# Antibody Contacts on a Rieske Domain: A Mutant-by-Mutant Walkthrough

The target is a Rieske domain-containing protein from a Myxococcales bacterium.

Target sequence: MAYERVANLNDIPHGRGLCVEIGPVEVGLFRVGGEVYAMENRCPHGDAQLSEGDLAGCVIVCSAHGWDFDVTTGFKPGDPDGFPIPCFAVRIDGDDVSVDVDDVINMRRRR

Starting antibody Fv, heavy then light variable domain, each chain numbered sequentially from 1: VH: EVQLVESGGGLVQPGGSLRLSCAASGFTFDDYWMHWVRQAPGKGLEWVGLIVAVNGGTIYDPKFQDRATISADNSKNTAYLQMNSLRAEDTAVYYCARQLGRVLLYWGQGTLVTVSS VL: DIQMTQSPSSLSASVGDRVTITCRASRDIGILLNWYQQKPGKAPKVLIYYASRLAEGVPSRFSGSGSGTDYTLTISSLQPEDFATYYCLQRFDFSPTFGQGTKVEIK

Every structure and every verdict on binding below is computed by structure prediction; none of it has been measured.

## 1. Heavy-chain Arg102→Asn / light-chain Ile31→Arg

Heavy-chain Arg102, in CDR-H3, forms a salt bridge with target Glu40, and its side chain hydrogen-bonds to the backbone of target Arg42 and Cys43. Light-chain Ile31, in CDR-L1, only grazes target Glu26, Arg42 and Asp47. What happens when the first loses its charge and the second gains one?

Prediction: this mutant is predicted to bind more weakly than the starting design. The model finds no dependable placement for it, so no new contacts can be read. A likely factor is that Asn is shorter than Arg and uncharged, so it cannot replace the salt bridge to Glu40.

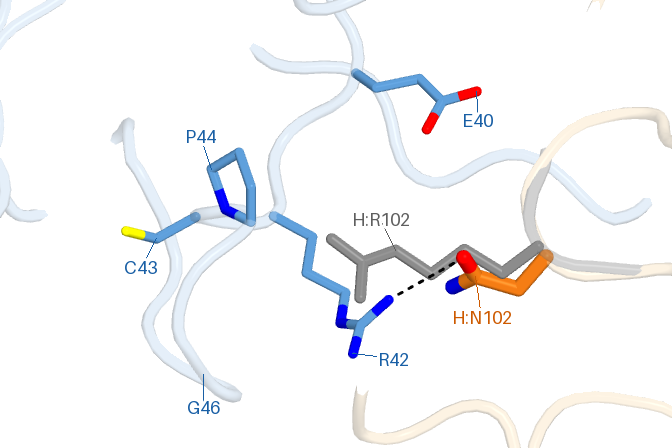
Heavy-chain Arg102→Asn near target Glu40, Arg42, Cys43, Pro44 and Gly46, with the old side chain in gray, the new one in orange and the target's residues in blue. Dashes in these pictures mark polar contacts in a single prediction; the discussion ignores those that don't recur across predictions.

## 2. Heavy-chain Thr58→Val / heavy-chain Ile59→Tyr

Both positions are in CDR-H2 and face target Phe83, a loop residue. Ile59 packs against its ring, while Thr58 makes only slight contact. Does a larger, aromatic neighbor suit Phe83 better?

Prediction: the mutant is predicted to bind more weakly, and the starting design remains the best design so far. Its interface is not resolved with any certainty. Perhaps Tyr is too bulky for the space Ile59 fills, though the paired Thr58 replacement could also contribute.

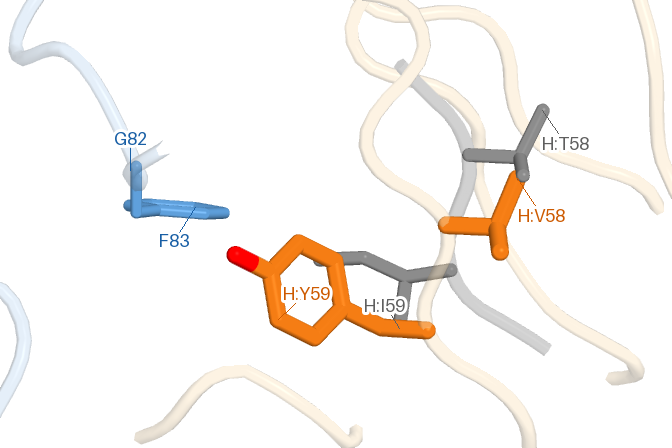
Heavy-chain Ile59→Tyr and Thr58→Val beside target Gly82 and Phe83.

## 3. Heavy-chain Asn55→Asp / light-chain Ser95→Thr

Heavy-chain Asn55, in CDR-H2, lightly touches target Phe75, Gly82, Pro84 and Arg110. Light-chain Ser95, in CDR-L3, has no lasting contact with the target. Could a negative charge at position 55 make use of nearby Arg110?

Prediction: the mutant is predicted to bind more weakly, so neither replacement is kept. The model does not settle on a trustworthy arrangement. The old contacts are too slight to explain the drop, and an acid near Arg110 might have been expected to help.

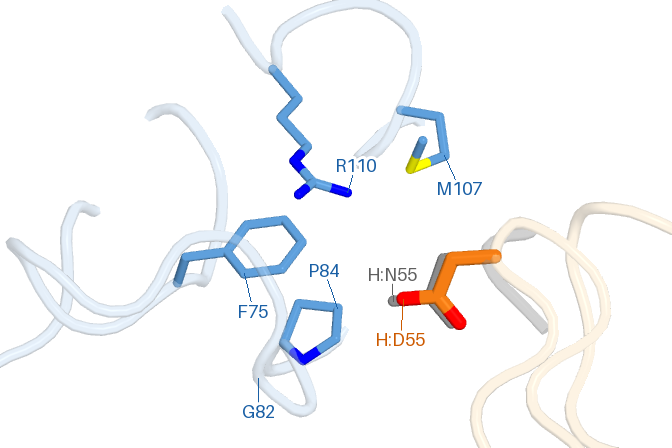
Heavy-chain Asn55→Asp, laid onto the earlier design's pose, near target Phe75, Gly82, Pro84, Met107 and Arg110.

## 4. Heavy-chain Leu100→Glu / light-chain Ile29→Val

Heavy-chain Leu100, in CDR-H3, packs on target Pro24, Val25 and Val101, a nonpolar patch. Light-chain Ile29, in CDR-L1, makes slight contact with target Asp47. Will the patch accept an acidic side chain?

Prediction: the mutant is predicted to bind more weakly than the best design so far, still the starting one. No reliable interface emerges. The probable problem is a charged Glu set against nonpolar neighbors; Ile29→Val is a much milder change.

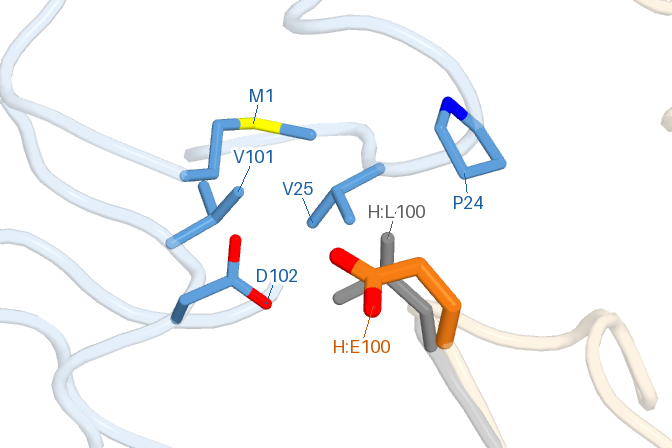
Heavy-chain Leu100→Glu, laid onto the earlier design's pose, near target Met1, Pro24, Val25, Val101 and Asp102.

## 5. Heavy-chain Leu100→Arg / light-chain Phe92→Lys

The same Leu100 now receives a positive charge, with target Asp102 close by. Light-chain Phe92, in CDR-L3, packs on target Gly46 and becomes Lys. Does a basic residue fare differently from an acidic one?

Prediction: this mutant, too, is predicted to bind more weakly, and the starting design stays in place. Its contacts cannot be assigned with confidence. Both replacements trade a nonpolar side chain for a charged one, which may cost packing at two places, but the pair does not show which matters more.

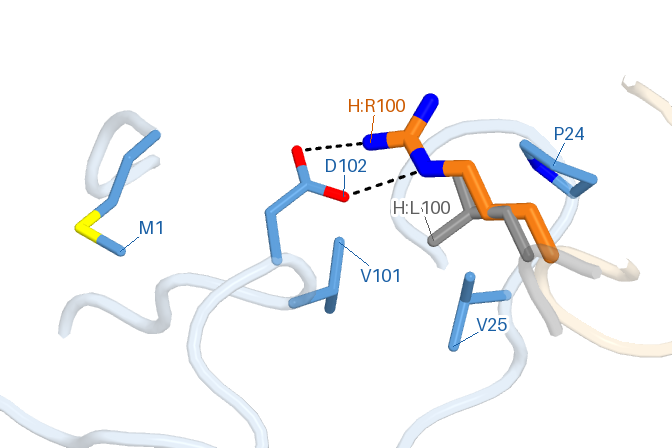
Heavy-chain Leu100→Arg near target Met1, Pro24, Val25, Val101 and Asp102.

## 6. Heavy-chain Leu100→Arg / light-chain Phe92→Pro

Leu100→Arg appears again, this time with a nonpolar replacement at light-chain Phe92, the residue resting on target Gly46. Does avoiding a charge at position 92 change the result?

Prediction: the mutant is predicted to bind more weakly, and nothing is carried forward. Once more the model gives no clear view of the interface. Arg among Pro24, Val25 and Val101 is a plausible cause, since Glu at that position met a similar result, but Pro also removes the ring of Phe92.

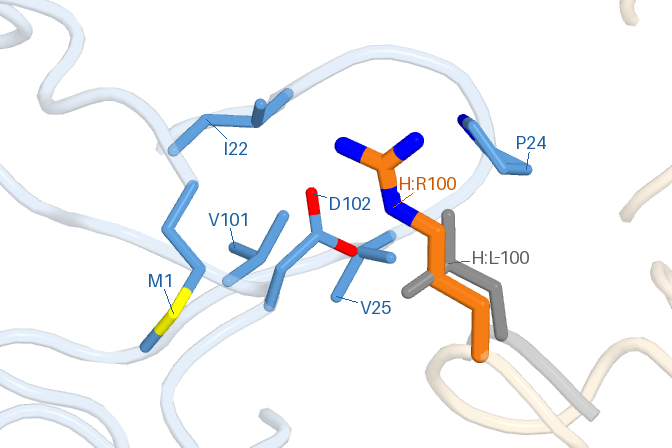
Heavy-chain Leu100→Arg near target Met1, Ile22, Pro24, Val25, Val101 and Asp102.

## 7. Heavy-chain Trp33→Tyr / heavy-chain Val52→Ile

Heavy-chain Trp33, in CDR-H1, only brushes target Pro84. Val52, in CDR-H2, packs on target Phe83. What do a smaller aromatic residue and a slightly larger aliphatic one do here?

Prediction: the mutant is predicted to bind much more tightly. It becomes the best design so far, and both replacements are carried forward. Tyr33 packs on Phe83 and its side chain hydrogen-bonds to the backbone of Pro84, while Ile52 packs on both residues. Elsewhere, heavy-chain Asp31 now packs on target Met107, and the Asn55 side chain hydrogen-bonds to the backbone of Pro80 and Asp81. Tyr probably suits this spot because it offers both a ring and a polar hydroxyl, although the two replacements are not separated.

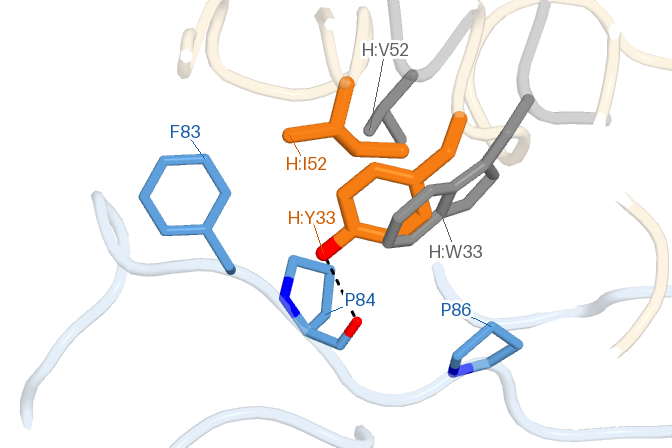
Heavy-chain Trp33→Tyr and Val52→Ile near target Phe83, Pro84 and Pro86.

## 8. Heavy-chain Tyr32→Trp / heavy-chain Asn55→Asp

In the best design so far, the side chain of heavy-chain Tyr32 hydrogen-bonds to the backbone of target Asp102, and its ring packs on Val104. Asn55 hydrogen-bonds to the backbone of target Pro80, Asp81 and Gly82, and packs on Asp81. Can Trp and Asp take over these roles?

Prediction: the mutant is predicted to bind much more weakly, so Tyr32 and Asn55 stay. The model no longer places the binder convincingly. One likely contribution is repulsion, as Asp55 would put a negative charge beside target Asp81.

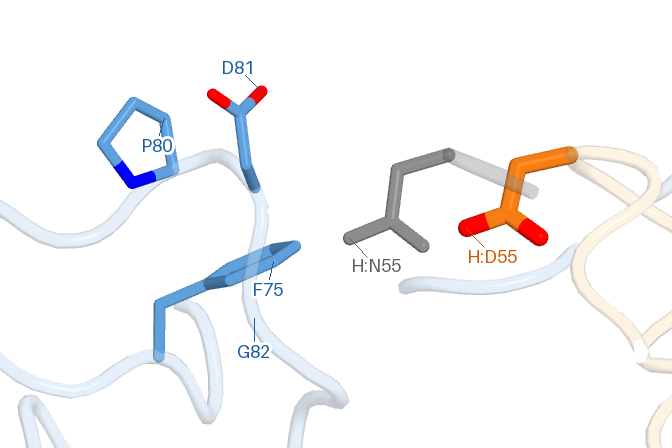
Heavy-chain Asn55→Asp near target Phe75, Pro80, Asp81 and Gly82.

## 9. Heavy-chain Ile59→His / light-chain Phe94→Leu

Heavy-chain Ile59 packs on target Phe83. Light-chain Phe94, in CDR-L3, reaches the same residue and also packs on Pro44. How much does the surface around Phe83 depend on these two side chains?

Prediction: the mutant is predicted to bind about as tightly as the best design so far, which therefore stands without either replacement. His59 barely meets Phe83, while Leu94 still packs on it but loses Pro44. Perhaps the remaining nonpolar contacts around Phe83 make up for the loss.

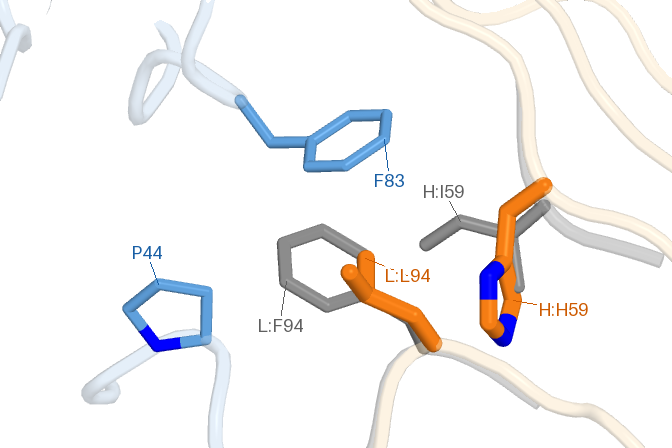
Light-chain Phe94→Leu and heavy-chain Ile59→His near target Pro44 and Phe83.

## 10. Heavy-chain Gly101→Leu / light-chain Gly30→Thr

Heavy-chain Gly101, in CDR-H3, makes a hydrogen bond to target Glu40 through its own backbone. Light-chain Gly30, in CDR-L1, touches target Asp47 only lightly. Is there room for a side chain at these glycines?

Prediction: the mutant is predicted to bind much more weakly, and both glycines are retained. The interface can no longer be modelled with assurance. The bulk of Leu101 may crowd the close approach to Glu40, though Thr30 adds bulk as well.

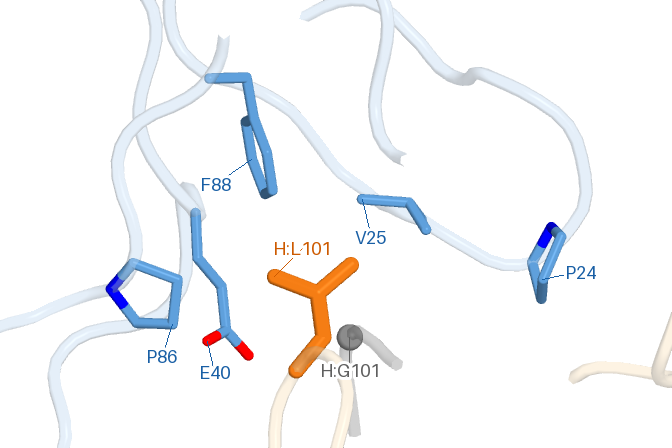
Heavy-chain Gly101→Leu near target Pro24, Val25, Glu40, Pro86 and Phe88.

## 11. Heavy-chain Asp31→Lys / heavy-chain Tyr33→Met

Heavy-chain Asp31, in CDR-H1, packs on target Val104 and Met107, and its side chain hydrogen-bonds to the backbone of Met107. Tyr33 packs on Phe83 and hydrogen-bonds to the backbone of Pro84. Can a reversed charge and a flexible nonpolar chain serve instead?

Prediction: the mutant is predicted to bind much more weakly, and the best design so far is unchanged. No firm set of contacts replaces the old one. Met has neither the ring nor the hydroxyl of Tyr, which probably accounts for part of the loss; the share due to Lys31 is unknown.

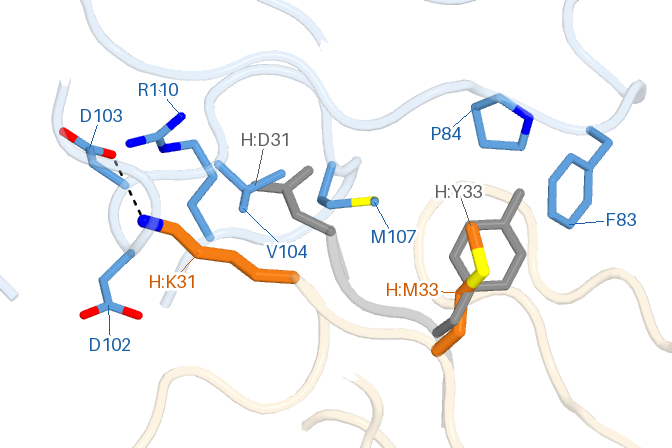
Heavy-chain Asp31→Lys and Tyr33→Met near target Phe83, Pro84, Asp102, Asp103, Val104, Met107 and Arg110.

## 12. Heavy-chain Asp30→Pro / light-chain Phe94→Leu

Heavy-chain Asp30, in CDR-H1, packs on target Met107, a helix residue. Light-chain Phe94 packs on Pro44 and Phe83, and again becomes Leu. What does a nonpolar residue do at position 30?

Prediction: the mutant is predicted to bind more tightly. It becomes the best design so far, carrying Pro30 and Leu94 along with Tyr33 and Ile52. Pro30 still packs on Met107, and Leu94 keeps Phe83 but not Pro44. A nonpolar Pro may suit Met107 better than a charged Asp does, but neither replacement is tested alone.

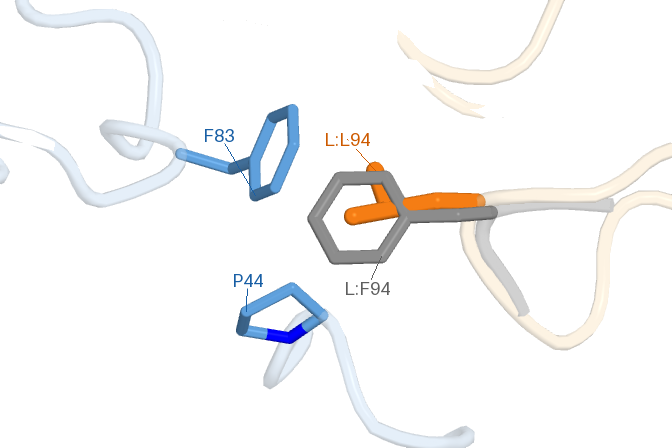
Light-chain Phe94→Leu near target Pro44 and Phe83.

## 13. Heavy-chain Tyr32→Arg / light-chain Leu32→Gln

Heavy-chain Tyr32 hydrogen-bonds to the backbone of target Asp102 and packs on Val104. Light-chain Leu32, in CDR-L1, packs on target Asp47. Both replacements offer polar groups to an acidic neighbor. Does that pay off?

Prediction: the mutant is predicted to bind more weakly, despite its new polar contacts. Arg32 forms a salt bridge with Asp102 and hydrogen-bonds to the backbone of Val101, and Gln32 hydrogen-bonds to Asp47 while still packing on it. Heavy-chain Ile52 also gains packing on Met107, but Pro30 and Asp31 lose their contacts with that residue. The new salt bridge may not repay those losses. Neither replacement is kept.

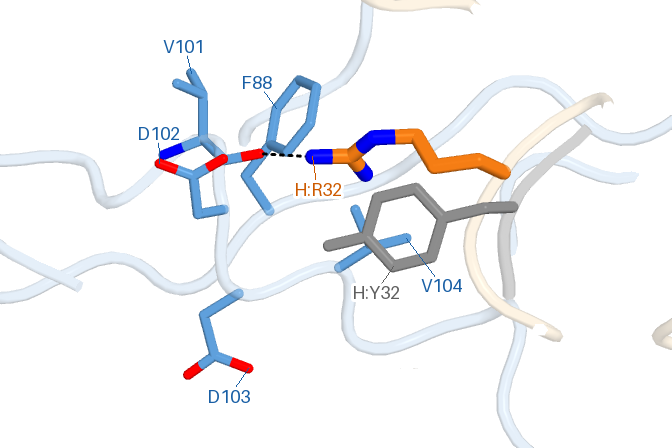
Heavy-chain Tyr32→Arg near target Phe88, Val101, Asp102, Asp103 and Val104.

## 14. Light-chain Leu32→Gln / light-chain Tyr50→His

Leu32→Gln returns beside target Asp47, now with a replacement in CDR-L2. There, the side chain of light-chain Tyr50 hydrogen-bonds to the backbone of target Pro24. Can the smaller His keep that bond?

Prediction: the mutant is predicted to bind more tightly, and both replacements join the best design so far. His50 does keep the hydrogen bond to Pro24, and Gln32 both hydrogen-bonds to Asp47 and packs on it. Light-chain Arg53 loses its hydrogen bond to the backbone of Gly23. Gln is probably a better partner than Leu for the charged Asp47, though His50 may share the benefit.

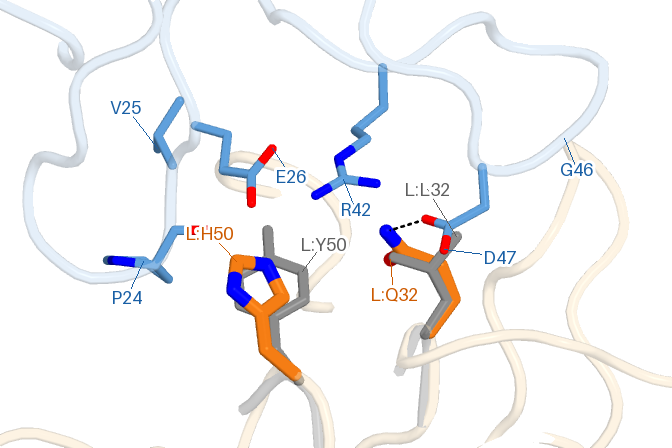
Light-chain Leu32→Gln and Tyr50→His near target Pro24, Val25, Glu26, Arg42, Gly46 and Asp47.

## 15. Heavy-chain Gly101→Asn / light-chain Asp93→Asn

Heavy-chain Gly101 now lies lightly against target Pro24, Val25 and Glu40. Light-chain Asp93, in CDR-L3, just touches Pro44. Is a polar side chain acceptable at position 101?

Prediction: the mutant is predicted to bind much more weakly, so Gly101 and Asp93 remain. The modelled interface is too uncertain to interpret. Like Leu before it, Asn adds bulk where Gly has none, which suggests a lack of space.

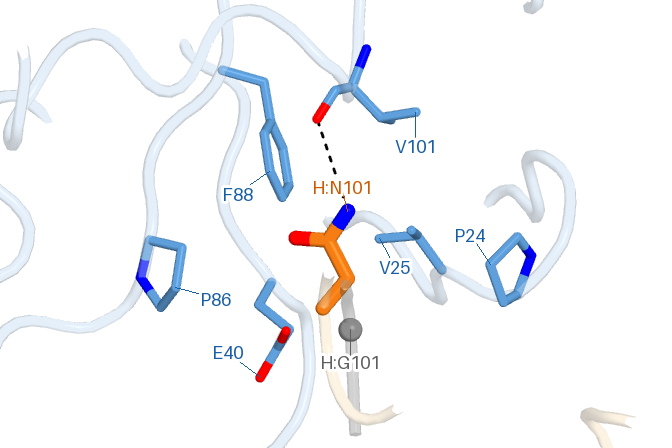
Heavy-chain Gly101→Asn near target Pro24, Val25, Glu40, Pro86, Phe88 and Val101.

## 16. Heavy-chain Tyr33→Leu / heavy-chain Ile52→Ala

Tyr33 packs on target Phe83 and hydrogen-bonds to the backbone of Pro84, and Ile52 packs on both. Can smaller, purely aliphatic side chains hold this site?

Prediction: the mutant is predicted to bind much more weakly, and the best design so far keeps Tyr33 and Ile52. The model offers no secure picture of what replaces them. The likely cost is lost packing on Phe83 and Pro84, since both side chains shrink together.

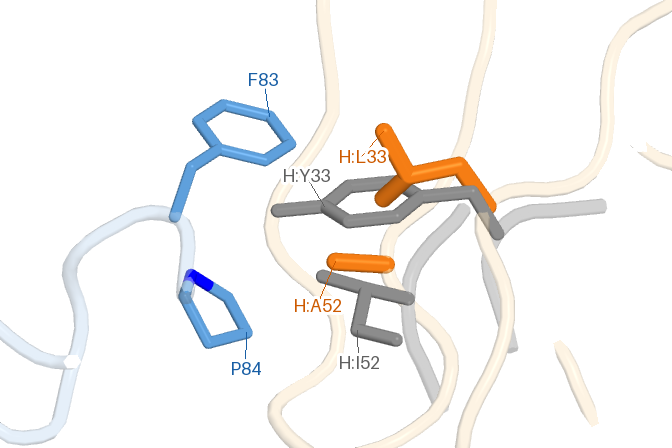
Heavy-chain Ile52→Ala and Tyr33→Leu near target Phe83 and Pro84.

## 17. Heavy-chain Gly101→Tyr / heavy-chain Arg102→Ile

These neighbors are both in CDR-H3. Gly101 sits lightly against target Pro24, Val25 and Glu40, while the Arg102 side chain hydrogen-bonds to the backbone of Arg42, Cys43 and Gly46. What if both become large and uncharged?

Prediction: the mutant is predicted to bind much more weakly, and neither replacement is adopted. The position of the binder on the target becomes doubtful. Ile cannot make side-chain hydrogen bonds, so Arg102's contacts are probably lost, while Tyr101 may add crowding.

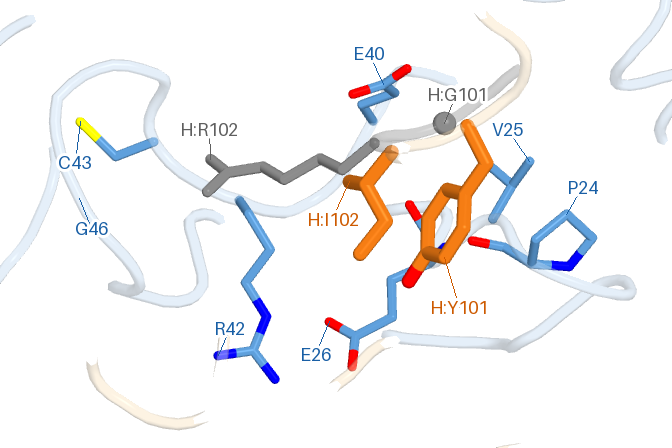
Heavy-chain Gly101→Tyr and Arg102→Ile, laid onto the earlier design's pose, near target Pro24, Val25, Glu26, Glu40, Arg42, Cys43 and Gly46.

## The overall best design

The overall best is the mutant from trial 14. It carries heavy-chain Asp30→Pro / Trp33→Tyr / Val52→Ile and light-chain Leu32→Gln / Tyr50→His / Phe94→Leu, and is predicted to bind much more tightly than the starting design.

Final sequence: VH: EVQLVESGGGLVQPGGSLRLSCAASGFTFPDYYMHWVRQAPGKGLEWVGLIIAVNGGTIYDPKFQDRATISADNSKNTAYLQMNSLRAEDTAVYYCARQLGRVLLYWGQGTLVTVSS VL: DIQMTQSPSSLSASVGDRVTITCRASRDIGIQLNWYQQKPGKAPKVLIYHASRLAEGVPSRFSGSGSGTDYTLTISSLQPEDFATYYCLQRFDLSPTFGQGTKVEIK

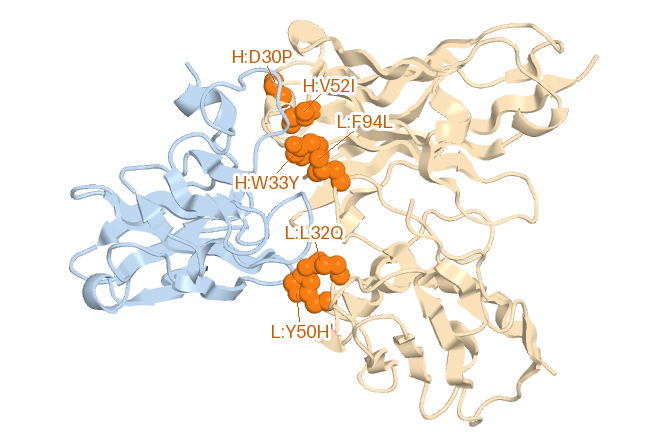
The whole final complex, with the target in pale blue, the binder in pale orange and the side chains that differ from the start as orange spheres.

## What this target wants from a binder

Around target Phe83 and Pro84, the predictions favor an aromatic side chain with a hydroxyl at heavy-chain position 33, backed by Ile at 52. Met and Leu at 33 both do poorly, though always with a partner replacement. Position 59 looks more forgiving: His with light-chain Leu94 is roughly neutral, while Tyr with Val58 is not.

Near Val104 and Met107, the predictions favor keeping Tyr at heavy-chain 32 and Asp at 31, with Pro at 30. A salt bridge to Asp102 from Arg32 does not make up for losses nearby. Asn55 is best left alone, as both mutants with Asp there are predicted to be weaker.

In CDR-H3, Leu100 suits the nonpolar patch of Pro24 and Val25, and charges of either sign are best avoided. Gly101 appears to need its small size, since Leu, Asn and Tyr all coincide with large predicted losses. Arg102 reaches the backbone around Arg42, Cys43 and Gly46, and neither Asn nor Ile replaces it well. Because every one of these mutants carries two replacements, the blame stays shared.

On the light chain, the predictions favor Gln32 facing Asp47, His50 bonding to the backbone of Pro24, and Leu94 against Pro44 and Phe83. Phe92 rests on Gly46 and Asp47, and its Lys and Pro replacements were tried only alongside Leu100→Arg, so its own importance is unsettled. Two salt bridges, heavy-chain Arg98 with Asp102 and light-chain Arg53 with Glu21, persist in the final model but were never tested; keeping them is the cautious choice.